Student: The target is a TIGR04219 family outer membrane beta-barrel protein from Marinomonas.

Target sequence: MKSIKTAFALSTVLLASAAHADFLGANAEAGFFDGDDGSATYASVDVQHPIPLIPNARLDVWDFESDPSGTEISHLDLTGYYGVGLLWLGIEGGITLRNLDITRGNTEESESIPMLFLSASLGIPGTGITLAAESKNISSFSDVTITDQSFKVQYQPLPIVGVEVGYRSIDQKTKVFGNYDYDGYFVGVTIDI

Starting minibinder: DHMTKKERRLVRGMALIFTVFSIVTGEPKLNEILALLKRIRHAARKGDFDEVIRLIDQIIPLASDRNKPYFELFKKIVEEMKNQ

In silico complex, binder last:
Amino acid sequence: MKSIKTAFALSTVLLASAAHADFLGANAEAGFFDGDDGSATYASVDVQHPIPLIPNARLDVWDFESDPSGTEISHLDLTGYYGVGLLWLGIEGGITLRNLDITRGNTEESESIPMLFLSASLGIPGTGITLAAESKNISSFSDVTITDQSFKVQYQPLPIVGVEVGYRSIDQKTKVFGNYDYDGYFVGVTIDI
Amino acid sequence: DHMTKKERRLVRGMALIFTVFSIVTGEPKLNEILALLKRIRHAARKGDFDEVIRLIDQIIPLASDRNKPYFELFKKIVEEMKNQ
């Protein structure tokens, strides 16, 4: 119990420190995903640049473990993107480079894969609620096909700290491990500076 | 010595947060630190406190002076989990 509180405090400090930058805005997230076939943990930092010609950047890490097979799937995603907003609506587009690492037993596959990144968000005025959907996808890049889609509800009624819940569906086809599909729900915390 | 399910999730999550932290703060020995953090996630999945602690000990001399105390606190947290 005591060590759990200390771990949470350290995690919060690390996320806030990672979001600290000489940029206009920063957001950090961390949480857990539970699917039918396994579970994951995730963390991300998103920084936005005030100059329109300089792209915004997001770093995402993901660590999934399959219950039935013990297959481990890790992502390290670096995304450069631009966005536009209209009142309550935001739209973003860019490129994600995913370092994909799949491990089962003594076999490992590691690849770097470019993907298209698209995102749409809708803020509900006066509520602190944001709906967001995003997609990372690529068709037939070096025999790799990825469709990675998510939808979430984020609630931030107060400055700095919020929570999120959502659903993520990932279909990945690779040379060594073939098709690997999983989906499920996630919950997390957000820090917006 | 083995971890509860909750402890395994927490250590794996902390290792991921340290991954983001190490990248964003620009650790000079980043590749080595990331490899060790990956091994920590594997060890936590197996519930092995001693292996997690051993791996954090390998990160500490590689970490920058600025970030070294955070890794030391990570080690202390895992040690407290083990002794609870």
């Amino acid at each position: 119990m005591k060590s759990i509180k200390t771990a949470f405090a350290l995690s919060t400090v690390l996320l806030a420190s990672a979001a600290h930058a000489d940029f206009l805005g920063a957001n950090a997230e961390a949480g857990f995903f539970d699917g039918d076939d396994g579970s994951a943990t995730y963390a991300s930092v998103d920084v936005q640049h005030p100059i329109p010609l300089i792209p915004n950047a997001r770093l995402d890490v993901w660590d999934f473990e399959s219950d039935p097979s013990g297959t481990e799937i890790s992502h390290l995603d670096l995304t450069g993107y631009y966005g536009v907003g209209l009142l309550w609506l935001g739209i973003e587009g860019g490129i994600t480079l995913r370092n994909l690492d799949i491990t089962r037993g003594n076999t490992e596959e590691s690849e770097s894969i470019p993907m298209l990144f698209l995102s749409a968000s809708l803020g509900i005025p006066g509520t602190g609620i944001t709906l967001a959907a995003e997609s990372k996808n690529i068709s037939s890049f070096s025999d790799v096909t990825i469709t990675d889609q998510s939808f979430k509800v984020q609630y931030q009624p107060l400055p700095i700290v919020g929570v999120e819940v959502g659903y993520r569906s990932i279909d990945q086809k690779t040379k060594v491990f073939g098709n690997y599909d999983y989906d499920g729900y996630f919950v997390g915390v957000t820090i917006d500076i | 010595d083995h971890m509860t399910k909750k402890e395994r999730r927490l250590v794996r999550g902390m290792a991921l947060i340290f991954t983001v932290f190490s990248i964003v703060t620009g650790e000079p020995k980043l590749n080595e630190i990331l490899a060790l953090l990956k091994r920590i996630r594997h060890a936590a999945r197996k519930g092995d406190f001693d292996e997690v602690i051993r791996l954090i000990d390998q990160i500490i001399p590689l970490a920058s002076d600025r970030n070294k105390p955070y890794f030391e606190l990570f080690k202390k947290i895992v040690e407290e989990m083990k002794n609870q």

Tutor: All the structures and effects on binding discussed here are computed predictions, not laboratory measurements.

Student: What does V20A do in the binder's first helix?

Tutor: It ranks about level with the starting design, which remains our reference. Alanine trims the hydrophobic side chain, but neither version has a reliable placement on the target, so there are no contacts to compare.

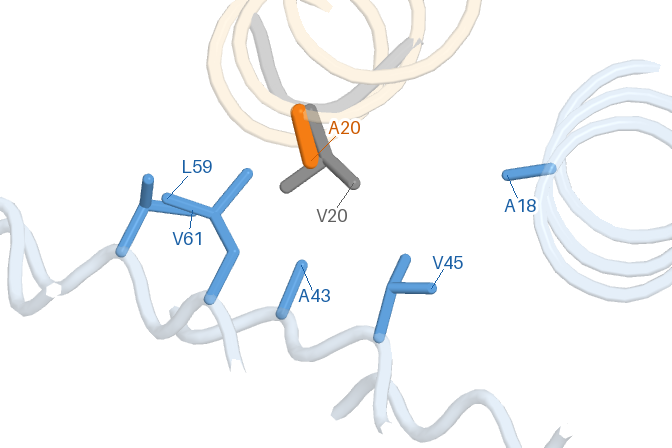
V20A near target A43, V45 and V61, with the old side chain gray, the new one orange and the target's residues blue. The close-ups each come from a single predicted structure, whose polar contacts are dashed; the text counts only contacts that most of the models share.

Student: And K38E, in the second helix?

Tutor: That mutation is computed to be unfavorable and is dropped. It turns a positive charge negative, which could suit an acidic target surface poorly. With both poses uncertain, that is only an inference.

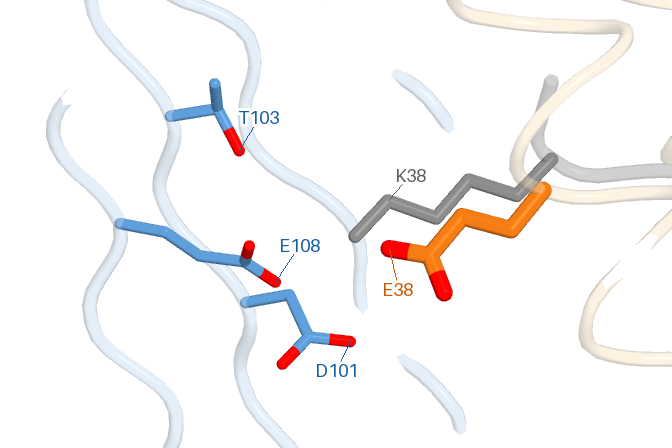
K38E with target D101, T103 and E108.

Student: What about R9K, in the first helix?

Tutor: Predicted binding is essentially unchanged, so the reference stays. Lysine keeps the positive charge and rests against target F32, whereas the arginine design has no dependable pose. That contact brings no clear advantage.

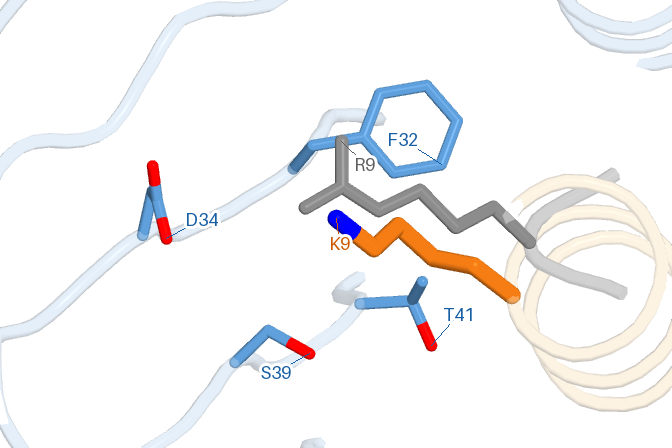
R9K with target F32, D34, S39 and T41.

Student: How does F18D fare?

Tutor: It gives a poorer predicted binder and is set aside. A large aromatic group in the first helix becomes a small charged one that is less suited to helices. Lost hydrophobic surface or helix stability may matter, but neither design docks convincingly enough to tell.

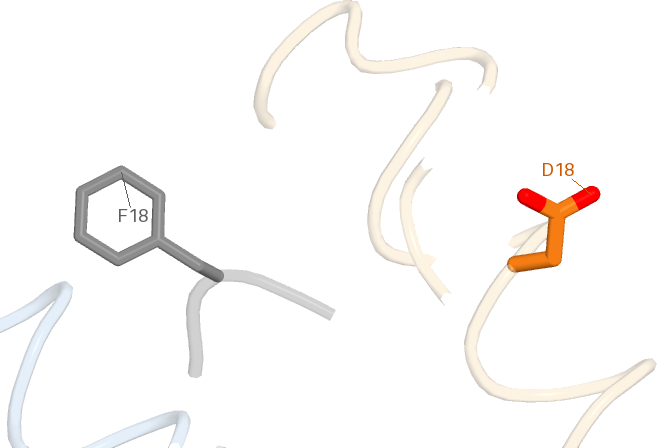
F18D, with the old binder laid onto the new pose and no target residue close enough to be drawn.

Student: What happens with R12Q?

Tutor: The ranking hardly moves, and we keep the arginine. The neutral glutamine only grazes target T41 from the first helix. Since the reference has no settled pose, we cannot say what the charge was doing there.

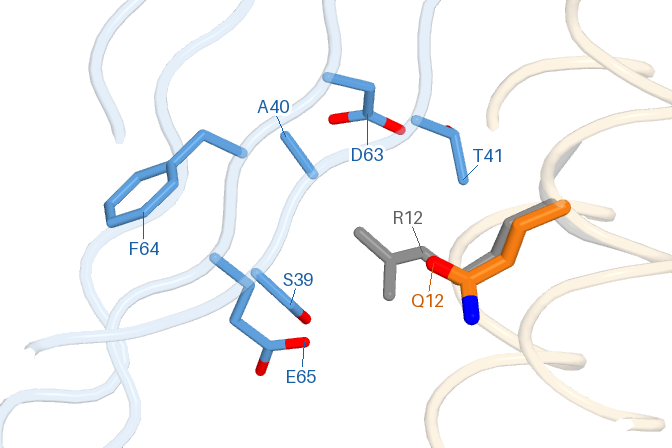
R12Q with target S39, T41, D63 and E65.

Student: And I17G, further along that helix?

Tutor: This step is predicted to weaken binding, so isoleucine stays. Glycine removes a hydrophobic side chain and makes the backbone more flexible. Either could be costly, though the placement is too uncertain before and after for contacts to explain the result.

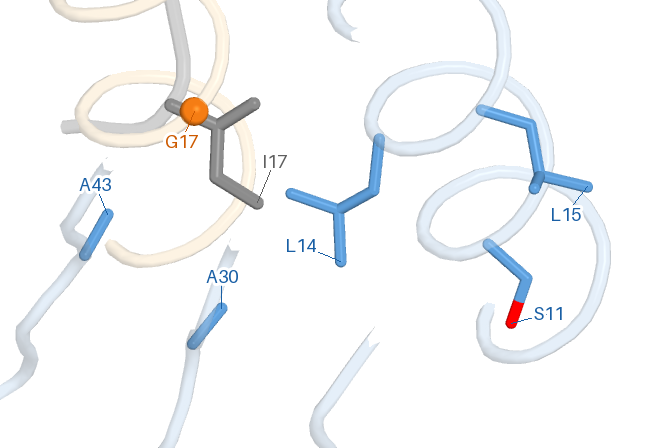
I17G with target S11, L14, L15 and A30.

Student: What comes of L16V?

Tutor: The modelled interface improves, and this becomes the reference. The leucine design has no reliable pose, while valine sits against T41, Y42, A43 and V61 on the target's strands. Its shorter hydrophobic side chain plausibly lets the first helix lie closer to the sheet.

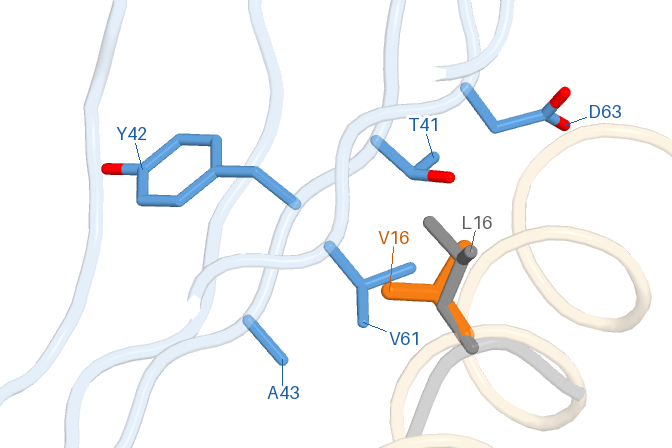
L16V with target T41, Y42, A43 and V61.

Student: With that in place, what does F21K do?

Tutor: It ranks far higher and is carried forward. Phenylalanine lies against L14 and S17 in the target's helix, and lysine keeps both while reaching A18. Binder V24 also picks up target F23, although binder V16 loses target T41 and binder F18 loses target L10.

These modest shifts do not fully explain so large a gain. Perhaps the site is partly exposed, so lysine's carbon chain can pack while its charged tip stays in water.

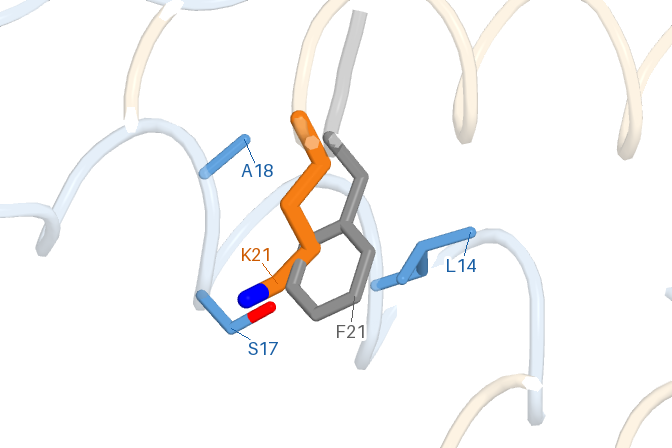
F21K with target L14, S17 and A18.

Student: How about R45P, in the second helix?

Tutor: The modelled interface deteriorates sharply, and the mutation is rejected. Arginine forms salt bridges with target D63, E65 and E72 and also leans on the latter two. With proline, the binder no longer has a trustworthy pose. Proline lacks the backbone NH that a helix uses for hydrogen bonding, so distortion is a likely cause, though this step cannot separate it from the loss of the side chain.

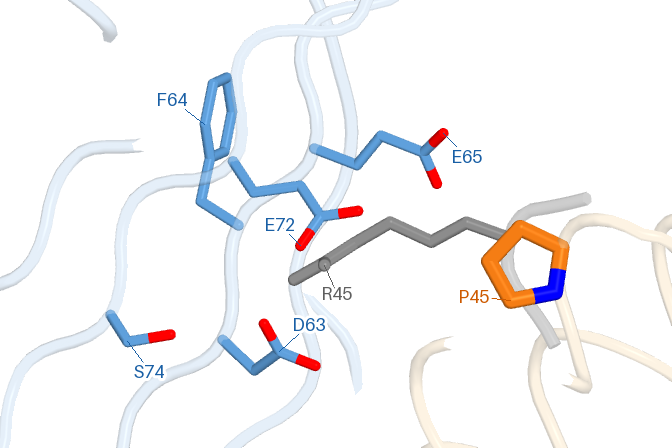
R45P with target D63, E65 and E72.

Student: What does E80D change?

Tutor: It is computed to be neutral, leaving the reference as it is. Both acidic side chains only brush target S3 from the fourth helix, so shortening this one probably has little to disturb.

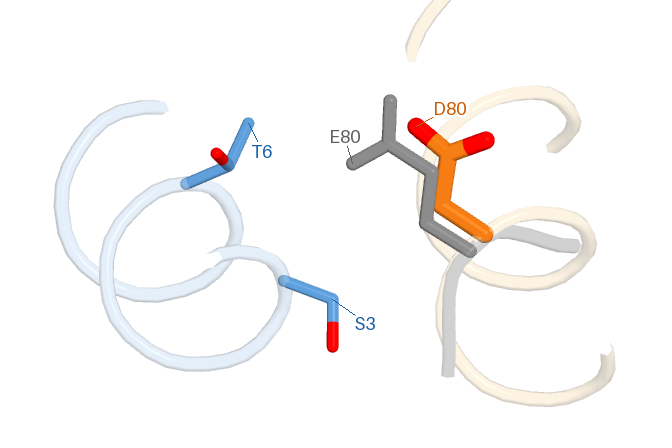
E80D with target S3 and T6.

Student: And T19V, back in the first helix?

Tutor: The two designs rank about equally, and threonine is retained. Valine swaps a hydroxyl for a methyl group while keeping the branched shape. Both touch target V61, suggesting that shape matters more than polarity here.

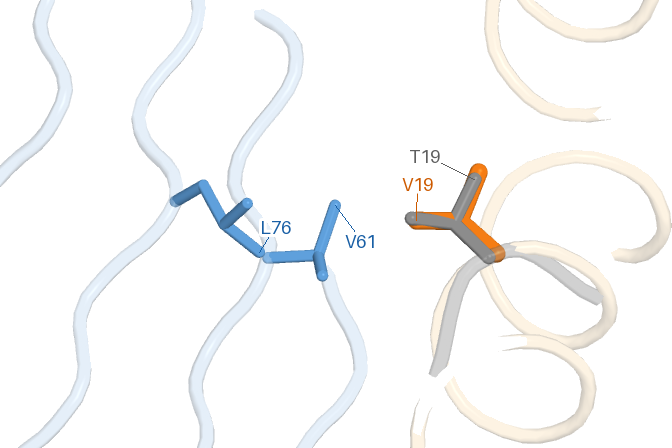
T19V with target V61 and L76.

Student: What is the effect of G13L?

Tutor: It is predicted to strengthen binding and joins L16V and F21K in the reference. Glycine scarcely reaches target T41, whereas leucine extends from the first helix to cover target A30, G31 and F32. Binder V16 regains target T41 but loses A43, and binder V24 loses target A18.

The small target residues A30 and G31 probably leave room for a larger hydrophobic group. Leucine also favors a helix more than glycine does, which may contribute.

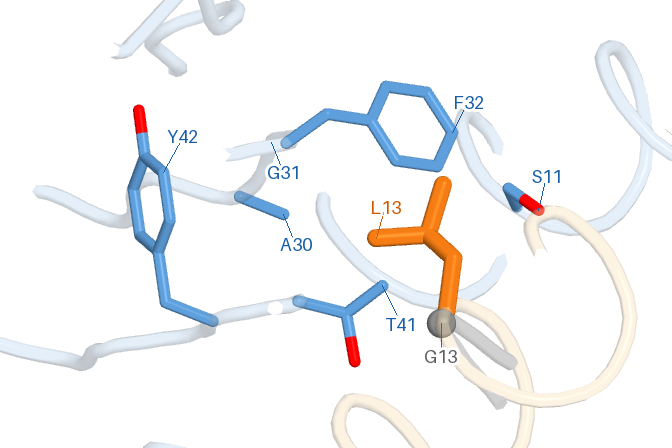
G13L with target A30, G31, F32 and T41.

Student: How does E7Q compare?

Tutor: It makes no appreciable difference to the ranking and is not adopted. Glutamate, early in the first helix, only skims target I4, and glutamine makes no lasting contact. The charge seems unimportant at this edge.

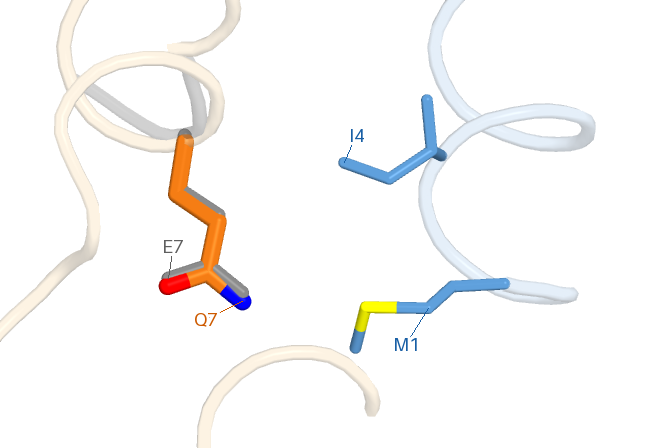
E7Q with target M1 and I4.

Student: And D1S?

Tutor: It is neither a better nor a poorer predicted binder, so the reference stands. This is the binder's N-terminal loop, where neither aspartate nor serine stays in touch with the target.

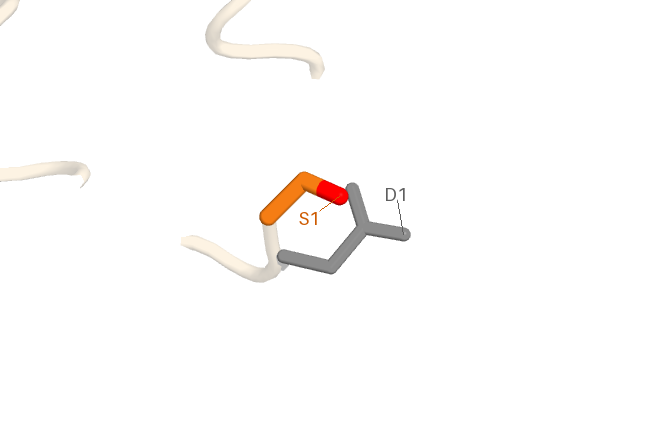
D1S, with no target residue close enough to be drawn.

Student: What happens with R45I?

Tutor: Predicted binding holds about steady, and arginine stays. Isoleucine gives up the salt bridges to target D63, E65 and E72 but still lies against E65 and E72. Those charge pairs therefore appear dispensable, at least when packing remains. This supports the inference that proline's problem lies in the backbone, although G13L has entered the reference since that comparison.

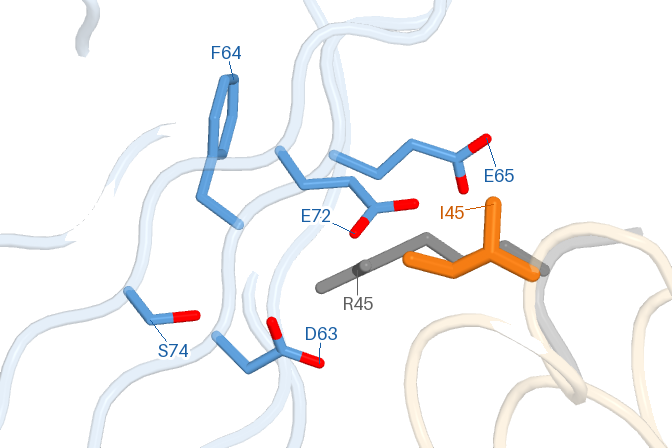
R45I with target D63, E65 and E72.

Student: And V16Y?

Tutor: It ranks far lower, so valine is kept. Valine contacts target T41, Y42 and V61. Tyrosine instead lies along V61, W62 and D63 and hydrogen bonds to the backbone of W62, while binder L13 gains target T41. However, binder R9 loses its hydrogen bond to the backbone of target F33, and binder R12 loses those to target S39 and the backbone of D63.

The bulky ring probably shifts the helix at its neighbors' expense. That fits valine also outranking leucine: this site seems to have little room.

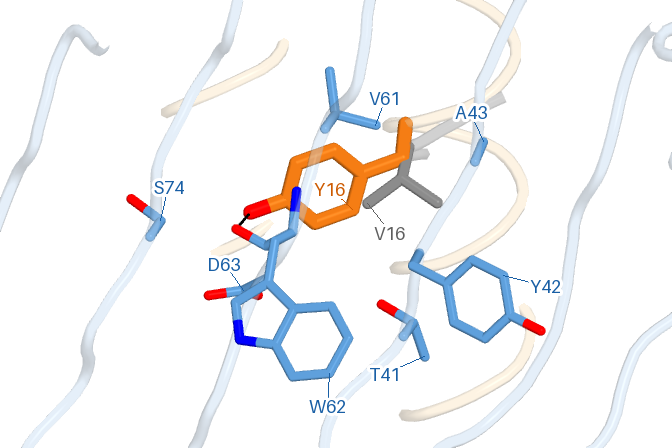
V16Y with target T41, Y42, V61, W62 and D63.

Student: Which design comes out best overall?

Tutor: The one combining G13L/L16V/F21K. It is a far better predicted binder than the start, and its interface is now modelled with confidence.

Final sequence: DHMTKKERRLVRLMAVIFTVKSIVTGEPKLNEILALLKRIRHAARKGDFDEVIRLIDQIIPLASDRNKPYFELFKKIVEEMKNQ

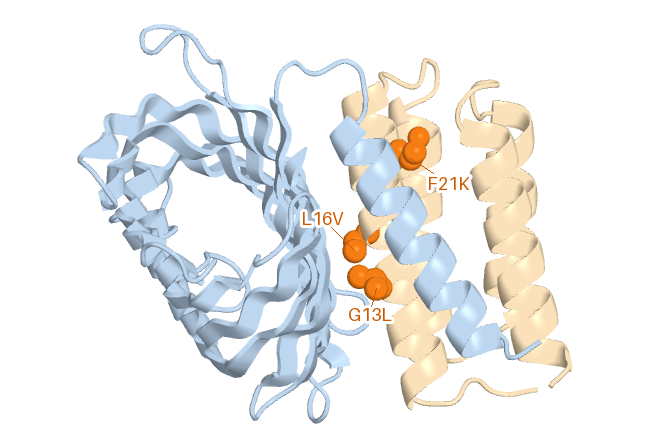
The whole final complex, with the target pale blue, the binder pale orange and the side chains that differ from the start as orange spheres.

Student: So what does this target want from a binder?

Tutor: The predictions favor a largely hydrophobic first helix lying against both the target's strands and its N-terminal helix. Binder position 13 suits leucine, covering target A30, G31 and F32, and position 16 suits a compact valine against target T41, Y42 and V61. At position 21, lysine is strongly preferred to phenylalanine beside target L14, S17 and A18.

Binder I17 and F18 both meet target L14 in the final model, and the earlier results argue for keeping them hydrophobic. Binder V20 lies on target A43 to V45, though its alanine variant was compared only before the pose settled. Binder L73 and I77 add packing on the target's helix but were never varied.

Around this core, binder R9 pairs with target D34, R12 and R41 with D63, and K38 with D101 and E108. These pairings suggest positive side chains along the acidic rim, but not every salt bridge is needed, since position 45 accepts isoleucine. Binder positions 1, 7, 19 and 80 tolerate the mild changes tried.

The predictions disfavor bulk at binder position 16, glycine at 13 or 17, an acidic residue at 18 or 38, and proline at 45.